# Designing a Minibinder Against a Type 1 Fimbrial Protein

The target is the type 1 fimbrial protein from Gammaproteobacteria.

Target sequence: MKKFISSILLTASTLPTLAFAEQANTINFRGEVTSQTCNVSINGETTSPVVLMPTVSSSVLTTAGQTAGNTGFSIEIKDCTQASKAKAWIYTALNGSNGNVLNTGGTASNVEIRLLDGVTQQQVFMTHATSQATISSSGTASIPLVAQYYSTGNTTAGSVIGTAMYIMAYE

Starting binder: NKIKKHLFRLRFYGKAKLPDGSEEEGEHTVYLLVEEDEDGNLHILKKIIAKEDDLSDEDRKEVEEWKKSL

This is the structural model for those sequences.
Amino acid sequence: MKKFISSILLTASTLPTLAFAEQANTINFRGEVTSQTCNVSINGETTSPVVLMPTVSSSVLTTAGQTAGNTGFSIEIKDCTQASKAKAWIYTALNGSNGNVLNTGGTASNVEIRLLDGVTQQQVFMTHATSQATISSSGTASIPLVAQYYSTGNTTAGSVIGTAMYIMAYE
Amino acid sequence: NKIKKHLFRLRFYGKAKLPDGSEEEGEHTVYLLVEEDEDGNLHILKKIIAKEDDLSDEDRKEVEEWKKSL
Repeated sequence: MKKFISSILLTASTLPTLAFAEQANTINFRGEVTSQTCNVSINGETTSPVVLMPTVSSSVLTTAGQTAGNTGFSIEIKDCTQASKAKAWIYTALNGSNGNVLNTGGTASNVEIRLLDGVTQQQVFMTHATSQATISSSGTASIPLVAQYYSTGNTTAGSVIGTAMYIMAYE
Repeated sequence: NKIKKHLFRLRFYGKAKLPDGSEEEGEHTVYLLVEEDEDGNLHILKKIIAKEDDLSDEDRKEVEEWKKSL
């Protein structure tokens, strides 16, 4: 029989092409919806949303307080016909005194993720909620946010993976 | 100057500092007693964290006391 048949089978390389490493530099969001019937998502996901941030050079994050990698995203609200306004607070279980999301899942040192209100550019954390968004008559709203890398000085190269929770308030 | 108190219960997977000072990755539940001031800012008054919502009897009793203060 021809040897070409086995060549065809080859090949293919049984390499796993899993792209799971491409979730490096992400913020995983987990939230608890209050006693409302509103549907909340980030990037189209409701249960385990991910905000993917760009790769940046550590050379732009050498001094404490430097920022880079600004990434816009939004908290999307649907089916929220019993409320007229929404806002959010961000909570993290491990945070430094800066109110930022810590890099608990990644390998880079001296870097955090700062969350900003997409309207005012002020930091969002437990002490400062997002701007209120108006919920439309069809029950929809969008709360814009920005994620950015924040250096605590001499940031090292590596992955950045943080976890934050959001607390919704409706009016 | 009305100050509102809230009790939040948050469940998450990730790293957290436990009462014994250790940091462990896993499923955690955090109870937060917070104050919302007139500007809408939240101030954490008390925090209890438990692995998988496994509160000690002491912590469960304390959360019940927080509920009375709301």

Every structure and every effect on binding described here was computed from models, and none has been tested in the laboratory.

## Strand 1 against Y91, M165 and I167

Candidate 1 carried L10Y/K15R. Its predicted standing against the current lead, here the starting design, was that it underperformed, so the lead stayed. The binder's L10, in its first strand, had packed against the target's Y91, M165 and I167, and K15, farther along, against L94. The variant could not be placed reliably, so its new contacts are unknown. R15 kept the positive charge; the bulkier, more polar Y10 was perhaps the poorer fit, though the two were not separated.

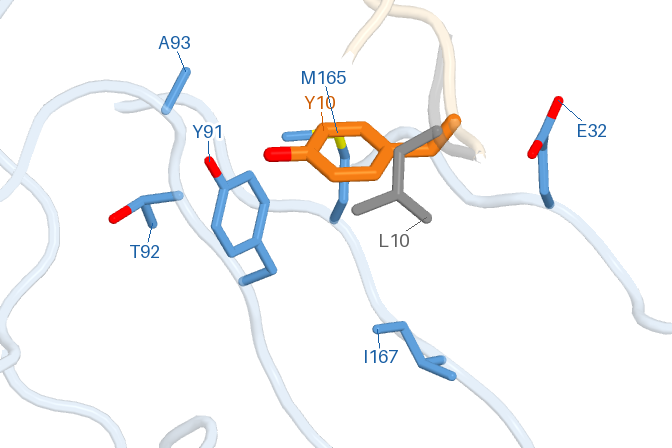
Close-up of L10Y, laid onto the earlier design's pose, with the old side chain in gray, the new one in orange and target residues including Y91, M165 and I167 in blue. Here and below, any dashes link polar atoms that lie close in one sampled model; some don't hold up in repeat predictions, and the text doesn't count them.

Candidate 2 carried Y13G/E25Y/L42T. The complex was predicted to bind about as tightly as the current lead, which was kept. Y13 had only grazed the target's R30 and T163, and E25 had no steady partner. L42, in the binder's third strand, had packed on W89 and M126. T42 still packed on W89, and its side chain hydrogen-bonded to the backbone of M126, while the two backbones paired at T127. The new polar contacts may have offset the lost greasy surface.

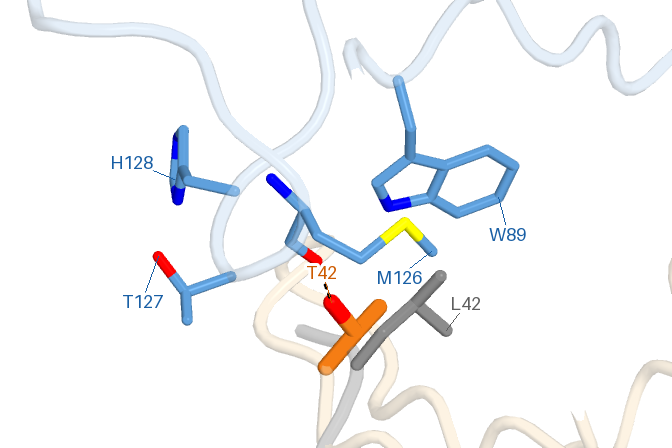
Close-up of L42T, with the target's W89, M126, T127 and H128.

Candidate 3 carried L10Y/E27K/I44Q. With the current lead as the baseline, the set was predicted to lower affinity for the target, and it was dropped. L10 had its greasy contacts with Y91, M165 and I167, I44 packed on the target's M126, and E27 lay near R30 without a firm contact. No dependable pose came back. Two oily side chains had become more polar, and K27 put a positive charge near positive R30; any of these could have contributed.

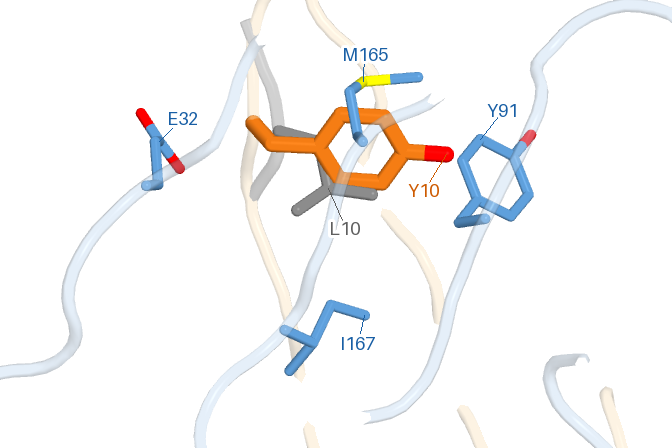
Close-up of L10Y, laid onto the earlier design's pose, with the target's E32, Y91, M165 and I167.

Candidate 4 carried L10I/R11W/A16T. The change was predicted to be neutral for binding, and the lead was unchanged. I10 packed on the same three target residues as L10, as might be expected of an oily side chain of equal size. R11 had lightly touched E32 and M165, and W11 found no steady partner. T16 kept the faint contact with A93 and L94 that A16 had made. The binder also shifted on the target, so the contacts are not a strict like-for-like comparison.

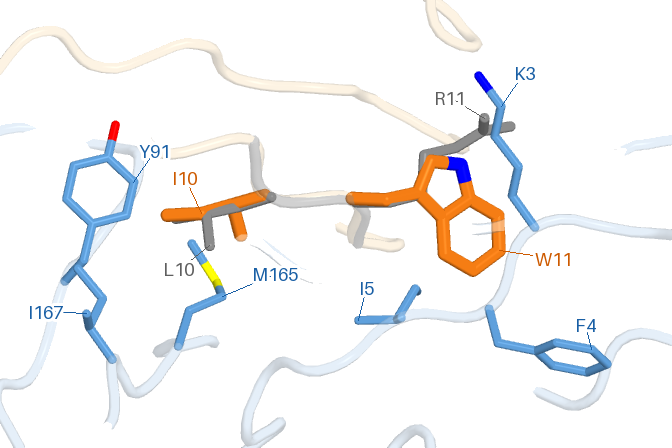
Close-up of L10I and R11W, with the old binder laid onto the new pose and target residues including Y91, M165 and I167.

## Strands 2 and 3 against Y91, W89 and M126

Candidate 5 carried E27S/L32F/L42A. Its predicted standing against the current lead was that it underperformed, and it was not carried forward. L32, in the binder's second strand, had packed on the target's Y91, and L42 on W89 and M126; E27 was peripheral. The new arrangement could not be modelled with confidence. A42 offered far less surface to W89 and M126, a plausible cost, but the larger F32 may have mattered as well.

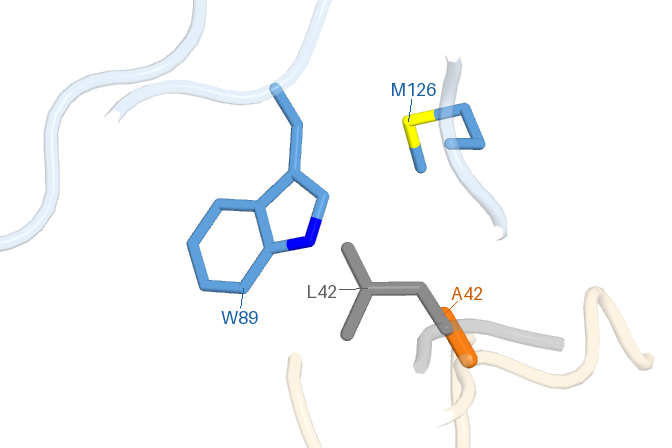
Close-up of L42A, laid onto the earlier design's pose, with the target's W89 and M126.

Candidate 6 carried L32I/E38D/K47Q. The complex was predicted to bind about as tightly as the current lead, which remained in place. I32 packed on the target's Y91 just as L32 had. Position 38, in a loop, had no steady contact before or after. K47 had brushed Y91 and A93, whereas Q47 formed a hydrogen bond to Y91. That extra bond brought no predicted gain, perhaps because it was offset elsewhere.

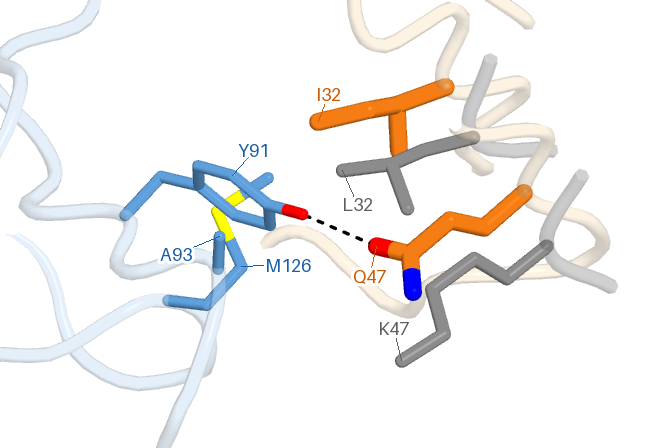
Close-up of L32I and K47Q, with the target's Y91, A93 and M126.

Candidate 7 carried A16P/V30T/L42F. With the current lead as the baseline, the set was predicted to lower affinity for the target, and the lead stood. V30, in strand 2, had packed on the target's Y91, L42 on W89 and M126, and A16 had grazed A93 and L94. The model gave no trustworthy placement. Proline cannot donate a backbone hydrogen bond, so P16 may have disturbed strand 1, but T30 and the bulkier F42 are equally open to suspicion.

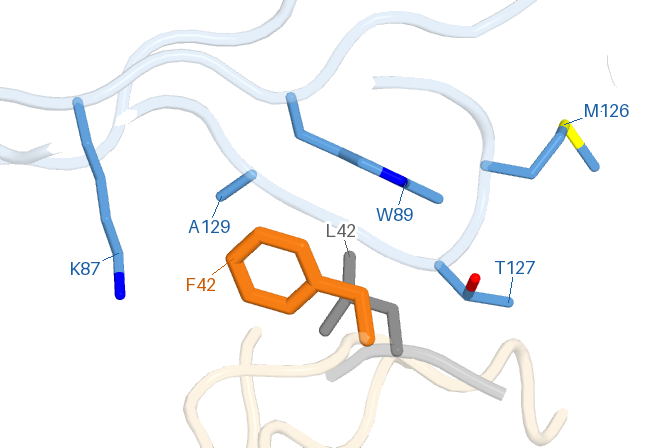
Close-up of L42F, with the target's K87, W89, M126, T127 and A129.

Candidate 8 carried A16V/L32A/N41S. The change was predicted to hurt binding, and the candidate was discarded. L32 had packed on the target's Y91 and N41 on T127, with A16 at the edge near A93 and L94. The variant's contacts could not be resolved. A32 was much smaller than leucine and would have covered less of Y91, which is a reasonable but unproven explanation, since three positions moved together.

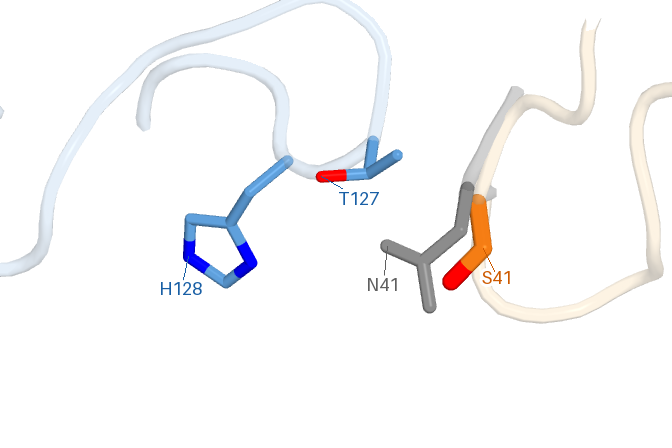
Close-up of N41S, laid onto the earlier design's pose, with the target's T127 and H128.

Candidate 9 carried E27L/K47R. Its predicted standing against the current lead was that it matched it, and nothing was carried forward. E27 had only skimmed the target's R30, and L27 had no steady contact. R47 kept the positive charge of K47 and a light touch on Y91. The binder shifted slightly in the model, but little of substance had been at stake at either position.

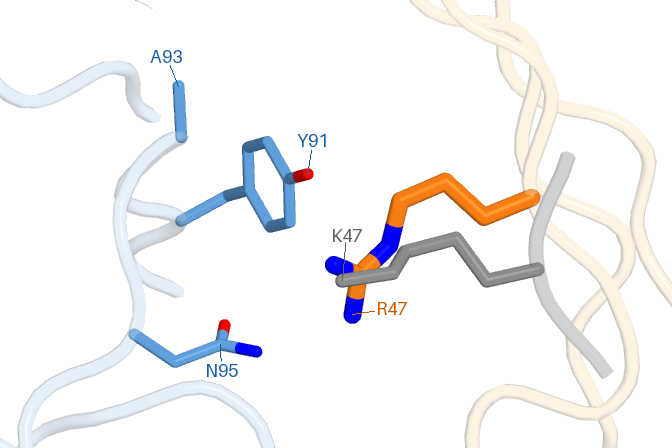
Close-up of K47R, with the target's Y91, A93 and N95.

## The face from position 6 to position 12

Candidate 10 carried H6Y/F12W/L42T. The complex was predicted to bind far more tightly than the current lead, and it became the new lead. H6 had made no steady contact; Y6 packed on the target's W89 and A169. F12 had packed on A93 and M165; W12 covered those and also Y91, T92, T163 and A164. T42 kept W89 and M126, added T127, and hydrogen-bonded to W89. K4 now formed a salt bridge with E171, although it also sat near the like-charged K87. The larger aromatic surface probably helped, but the three mutations were not tested apart.

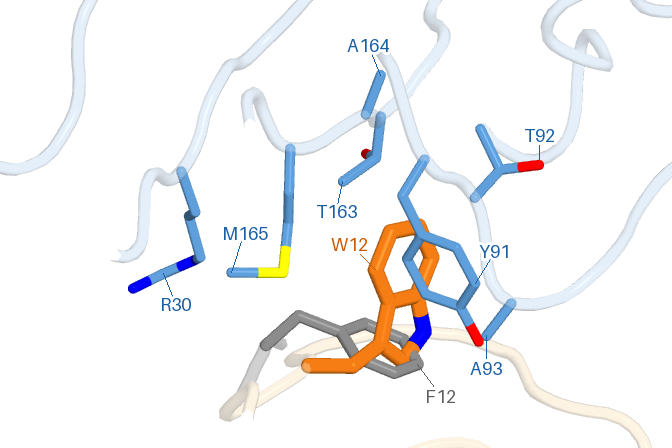
Close-up of F12W, with target residues including Y91, A93, T163 and M165.

Candidate 11 carried W12M/Y13Q/T42Y. With the current lead as the baseline, the set was predicted to lower affinity by a wide margin, so the lead was retained. W12 had spanned six target residues from Y91 to M165, Y13 had packed on R30, and T42 had its bonds and packing around W89, M126 and T127. None of the replacements could be placed with confidence. M12 lacked the broad aromatic face of tryptophan, one likely loss among several.

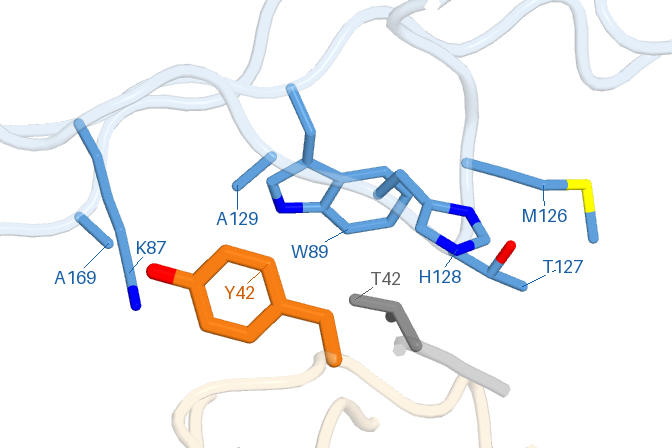
Close-up of T42Y, with target residues including W89, M126, T127 and H128.

Candidate 12 carried F8S/L32I. The change was predicted to hurt binding badly, and the lead did not move. F8 had packed on the target's T34, W89 and I167, and L32 on Y91. The model settled on no clear pose. I32 had been tolerated in an earlier set, so the swap of a large aromatic for small, polar S8 is the more likely cause.

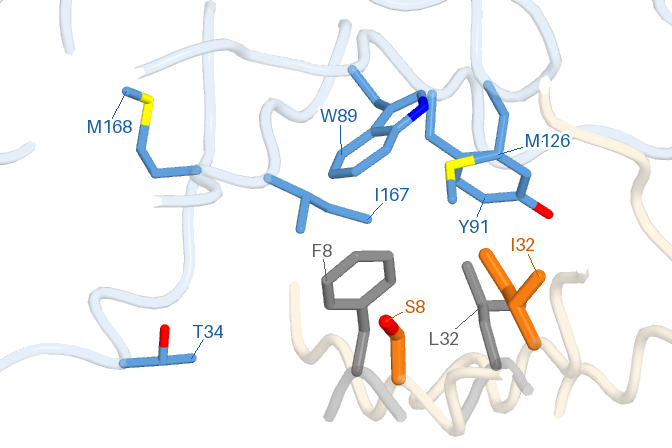
Close-up of F8S and L32I, with target residues including T34, W89, Y91 and I167.

Candidate 13 carried L10N/K47L. Its predicted standing against the current lead was that it underperformed by far, and it was set aside. L10 still packed on the target's Y91, M165 and I167, while K47 only brushed Y91. The new contacts were left undefined. Polar N10 was poorly matched to that oily patch, which probably weighed more than the change at the lightly engaged position 47.

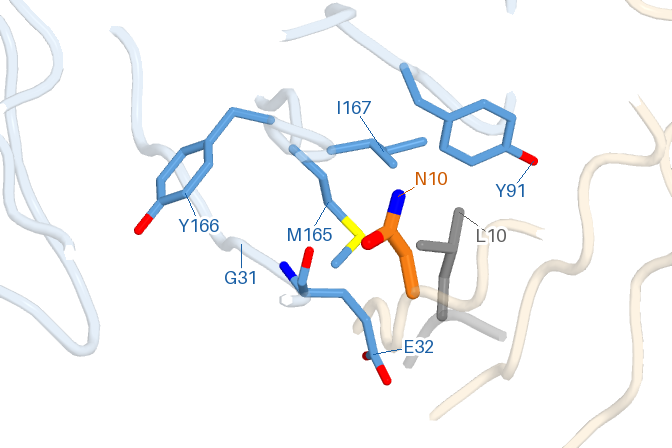
Close-up of L10N, laid onto the earlier design's pose, with target residues including Y91, M165 and I167.

## Strand 3 and the edges of the sheet

Candidate 14 carried N41L/I44V. The complex was predicted to bind far less tightly than the current lead, which stayed in place. L41 packed on the target's T127, where N41 had only skimmed T127 and H128, and V44 still packed on M126. Elsewhere, W12 lost its packing on Y91. These contacts do not account for so large a drop.

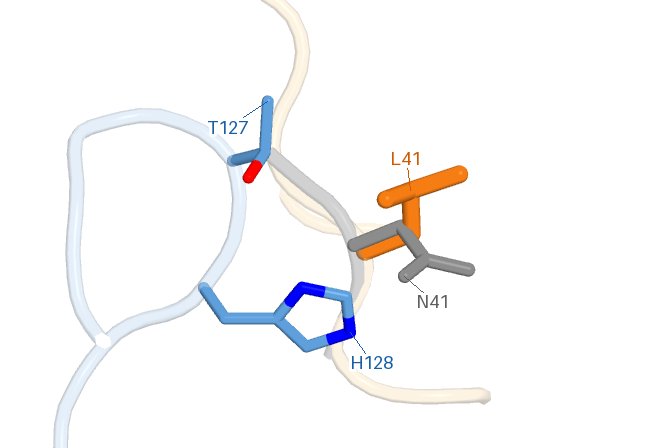
Close-up of N41L, with the target's T127 and H128.

Candidate 15 carried K17F/T42N. With the current lead as the baseline, the pair was predicted to lower affinity sharply, and it went no further. K17 had merely grazed the target's A93 and L94, whereas T42 hydrogen-bonded to W89, packed on W89, M126 and T127, and paired with T127 through its backbone. The variant had no reliable pose. N42 was polar but lacked threonine's methyl group, which may have weakened the packing.

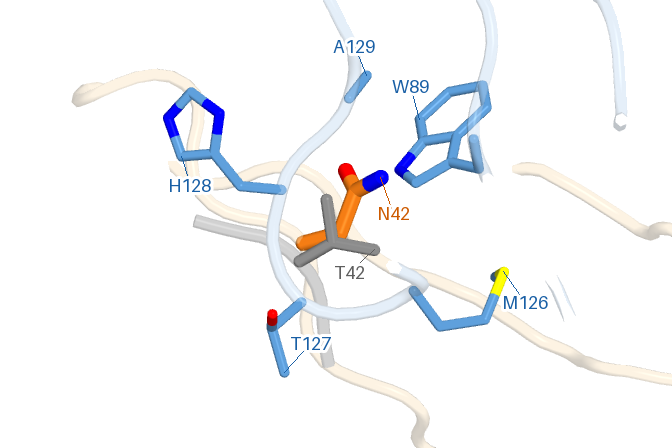
Close-up of T42N, laid onto the earlier design's pose, with target residues including W89, M126 and T127.

Candidate 16 carried L10K/A16Y/E36L. The change was predicted to hurt binding severely, and the lead held. L10 had its packing on the target's Y91, M165 and I167, E36 a salt bridge with K87, and A16 a slight touch on A93 and L94. The model could not fix the new contacts. K10 brought a charge to an oily patch, and L36 could not form the salt bridge; both probably counted.

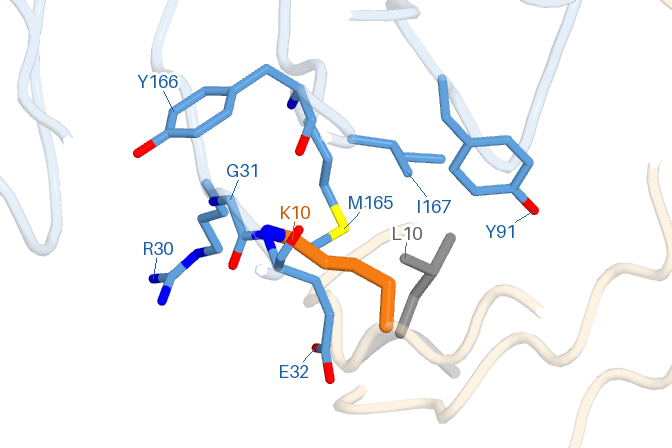
Close-up of L10K, laid onto the earlier design's pose, with target residues including E32, Y91, M165 and I167.

Candidate 17 carried K4M/V30Y/G40S. Its predicted standing against the current lead was that it underperformed by a large margin, so it was rejected. K4 had bridged to the target's E171, V30 had lightly touched Y91, and the backbone of G40 had hydrogen-bonded to H128. No confident arrangement emerged. Uncharged M4 could not keep the salt bridge, but the share owed to each mutation is unknown.

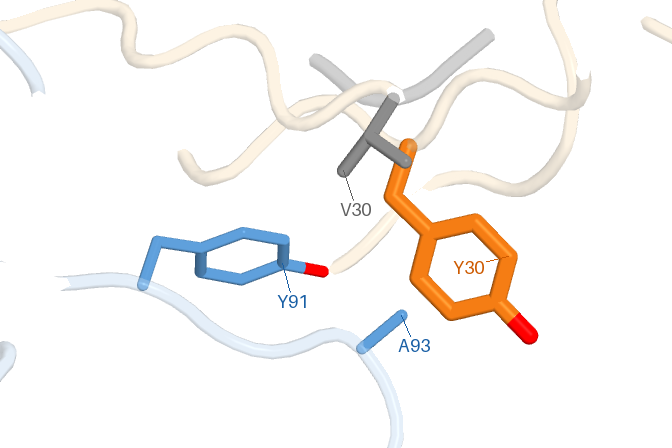
Close-up of V30Y, laid onto the earlier design's pose, with the target's Y91 and A93.

Candidate 18 carried R9N/N41H. The complex was predicted to bind more tightly than the current lead, and it took over as lead. N9 touched the target's E32 as lightly as R9 had, and H41 grazed T127 and H128 much as N41 had. The listed contacts therefore do not explain the gain, nor which mutation produced it.

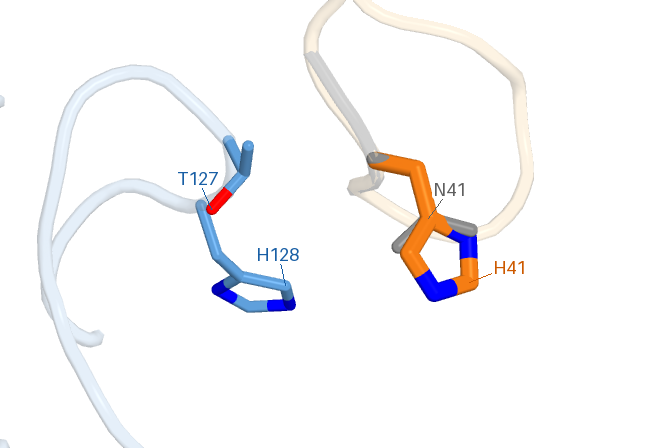
Close-up of N41H, with the target's T127 and H128.

That candidate was the best overall, predicted to bind far better than the starting design. It differs from the start by H6Y, R9N, F12W, N41H and L42T.

Final binder: NKIKKYLFNLRWYGKAKLPDGSEEEGEHTVYLLVEEDEDGHTHILKKIIAKEDDLSDEDRKEVEEWKKSL

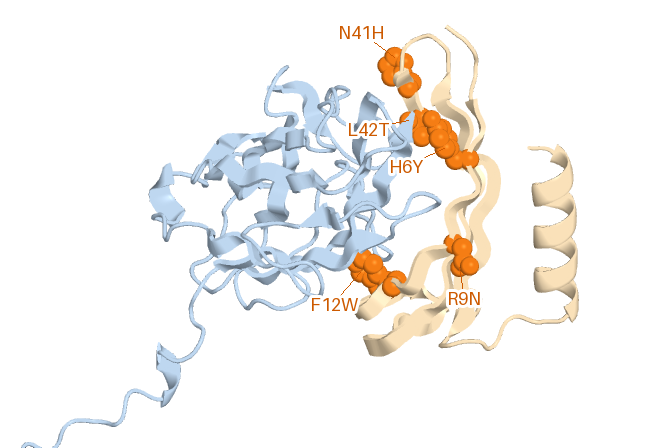
The whole final complex, with the target in pale blue, the binder in pale orange and the side chains that differ from the start as orange spheres.

## What this target wants from a binder

The predictions favor an oily, aromatic first strand. Position 10 faces the target's Y91, M165 and I167 and wants a medium aliphatic side chain: leucine or isoleucine held up, while every set with tyrosine, asparagine or lysine there fell. Large aromatics suit positions 6, 8 and 12, which meet W89, I167 and the stretch from Y91 to M165, though none of the three was tested alone.

In strand 2, position 32 wants leucine, or probably isoleucine, against Y91; sets with alanine or phenylalanine did worse. In strand 3, threonine at 42 is the best supported choice beside W89, M126 and T127. Leucine served in the starting design, while alanine, phenylalanine, tyrosine and asparagine all appeared in weaker sets. An aliphatic residue at 44 suits M126.

Charge belongs at the rim. Keeping K4 near E171 and E36 near K87 is the cautious choice, since the sets that removed them fell far. R9, by contrast, could be replaced despite its early salt bridge with E32. The main things to avoid are polar or charged side chains on the oily patch at position 10, and shrinking the aromatic residues at 8 and 12. Position 41 remains an open question: histidine came with a gain, serine and leucine with losses, and the contacts do not say why.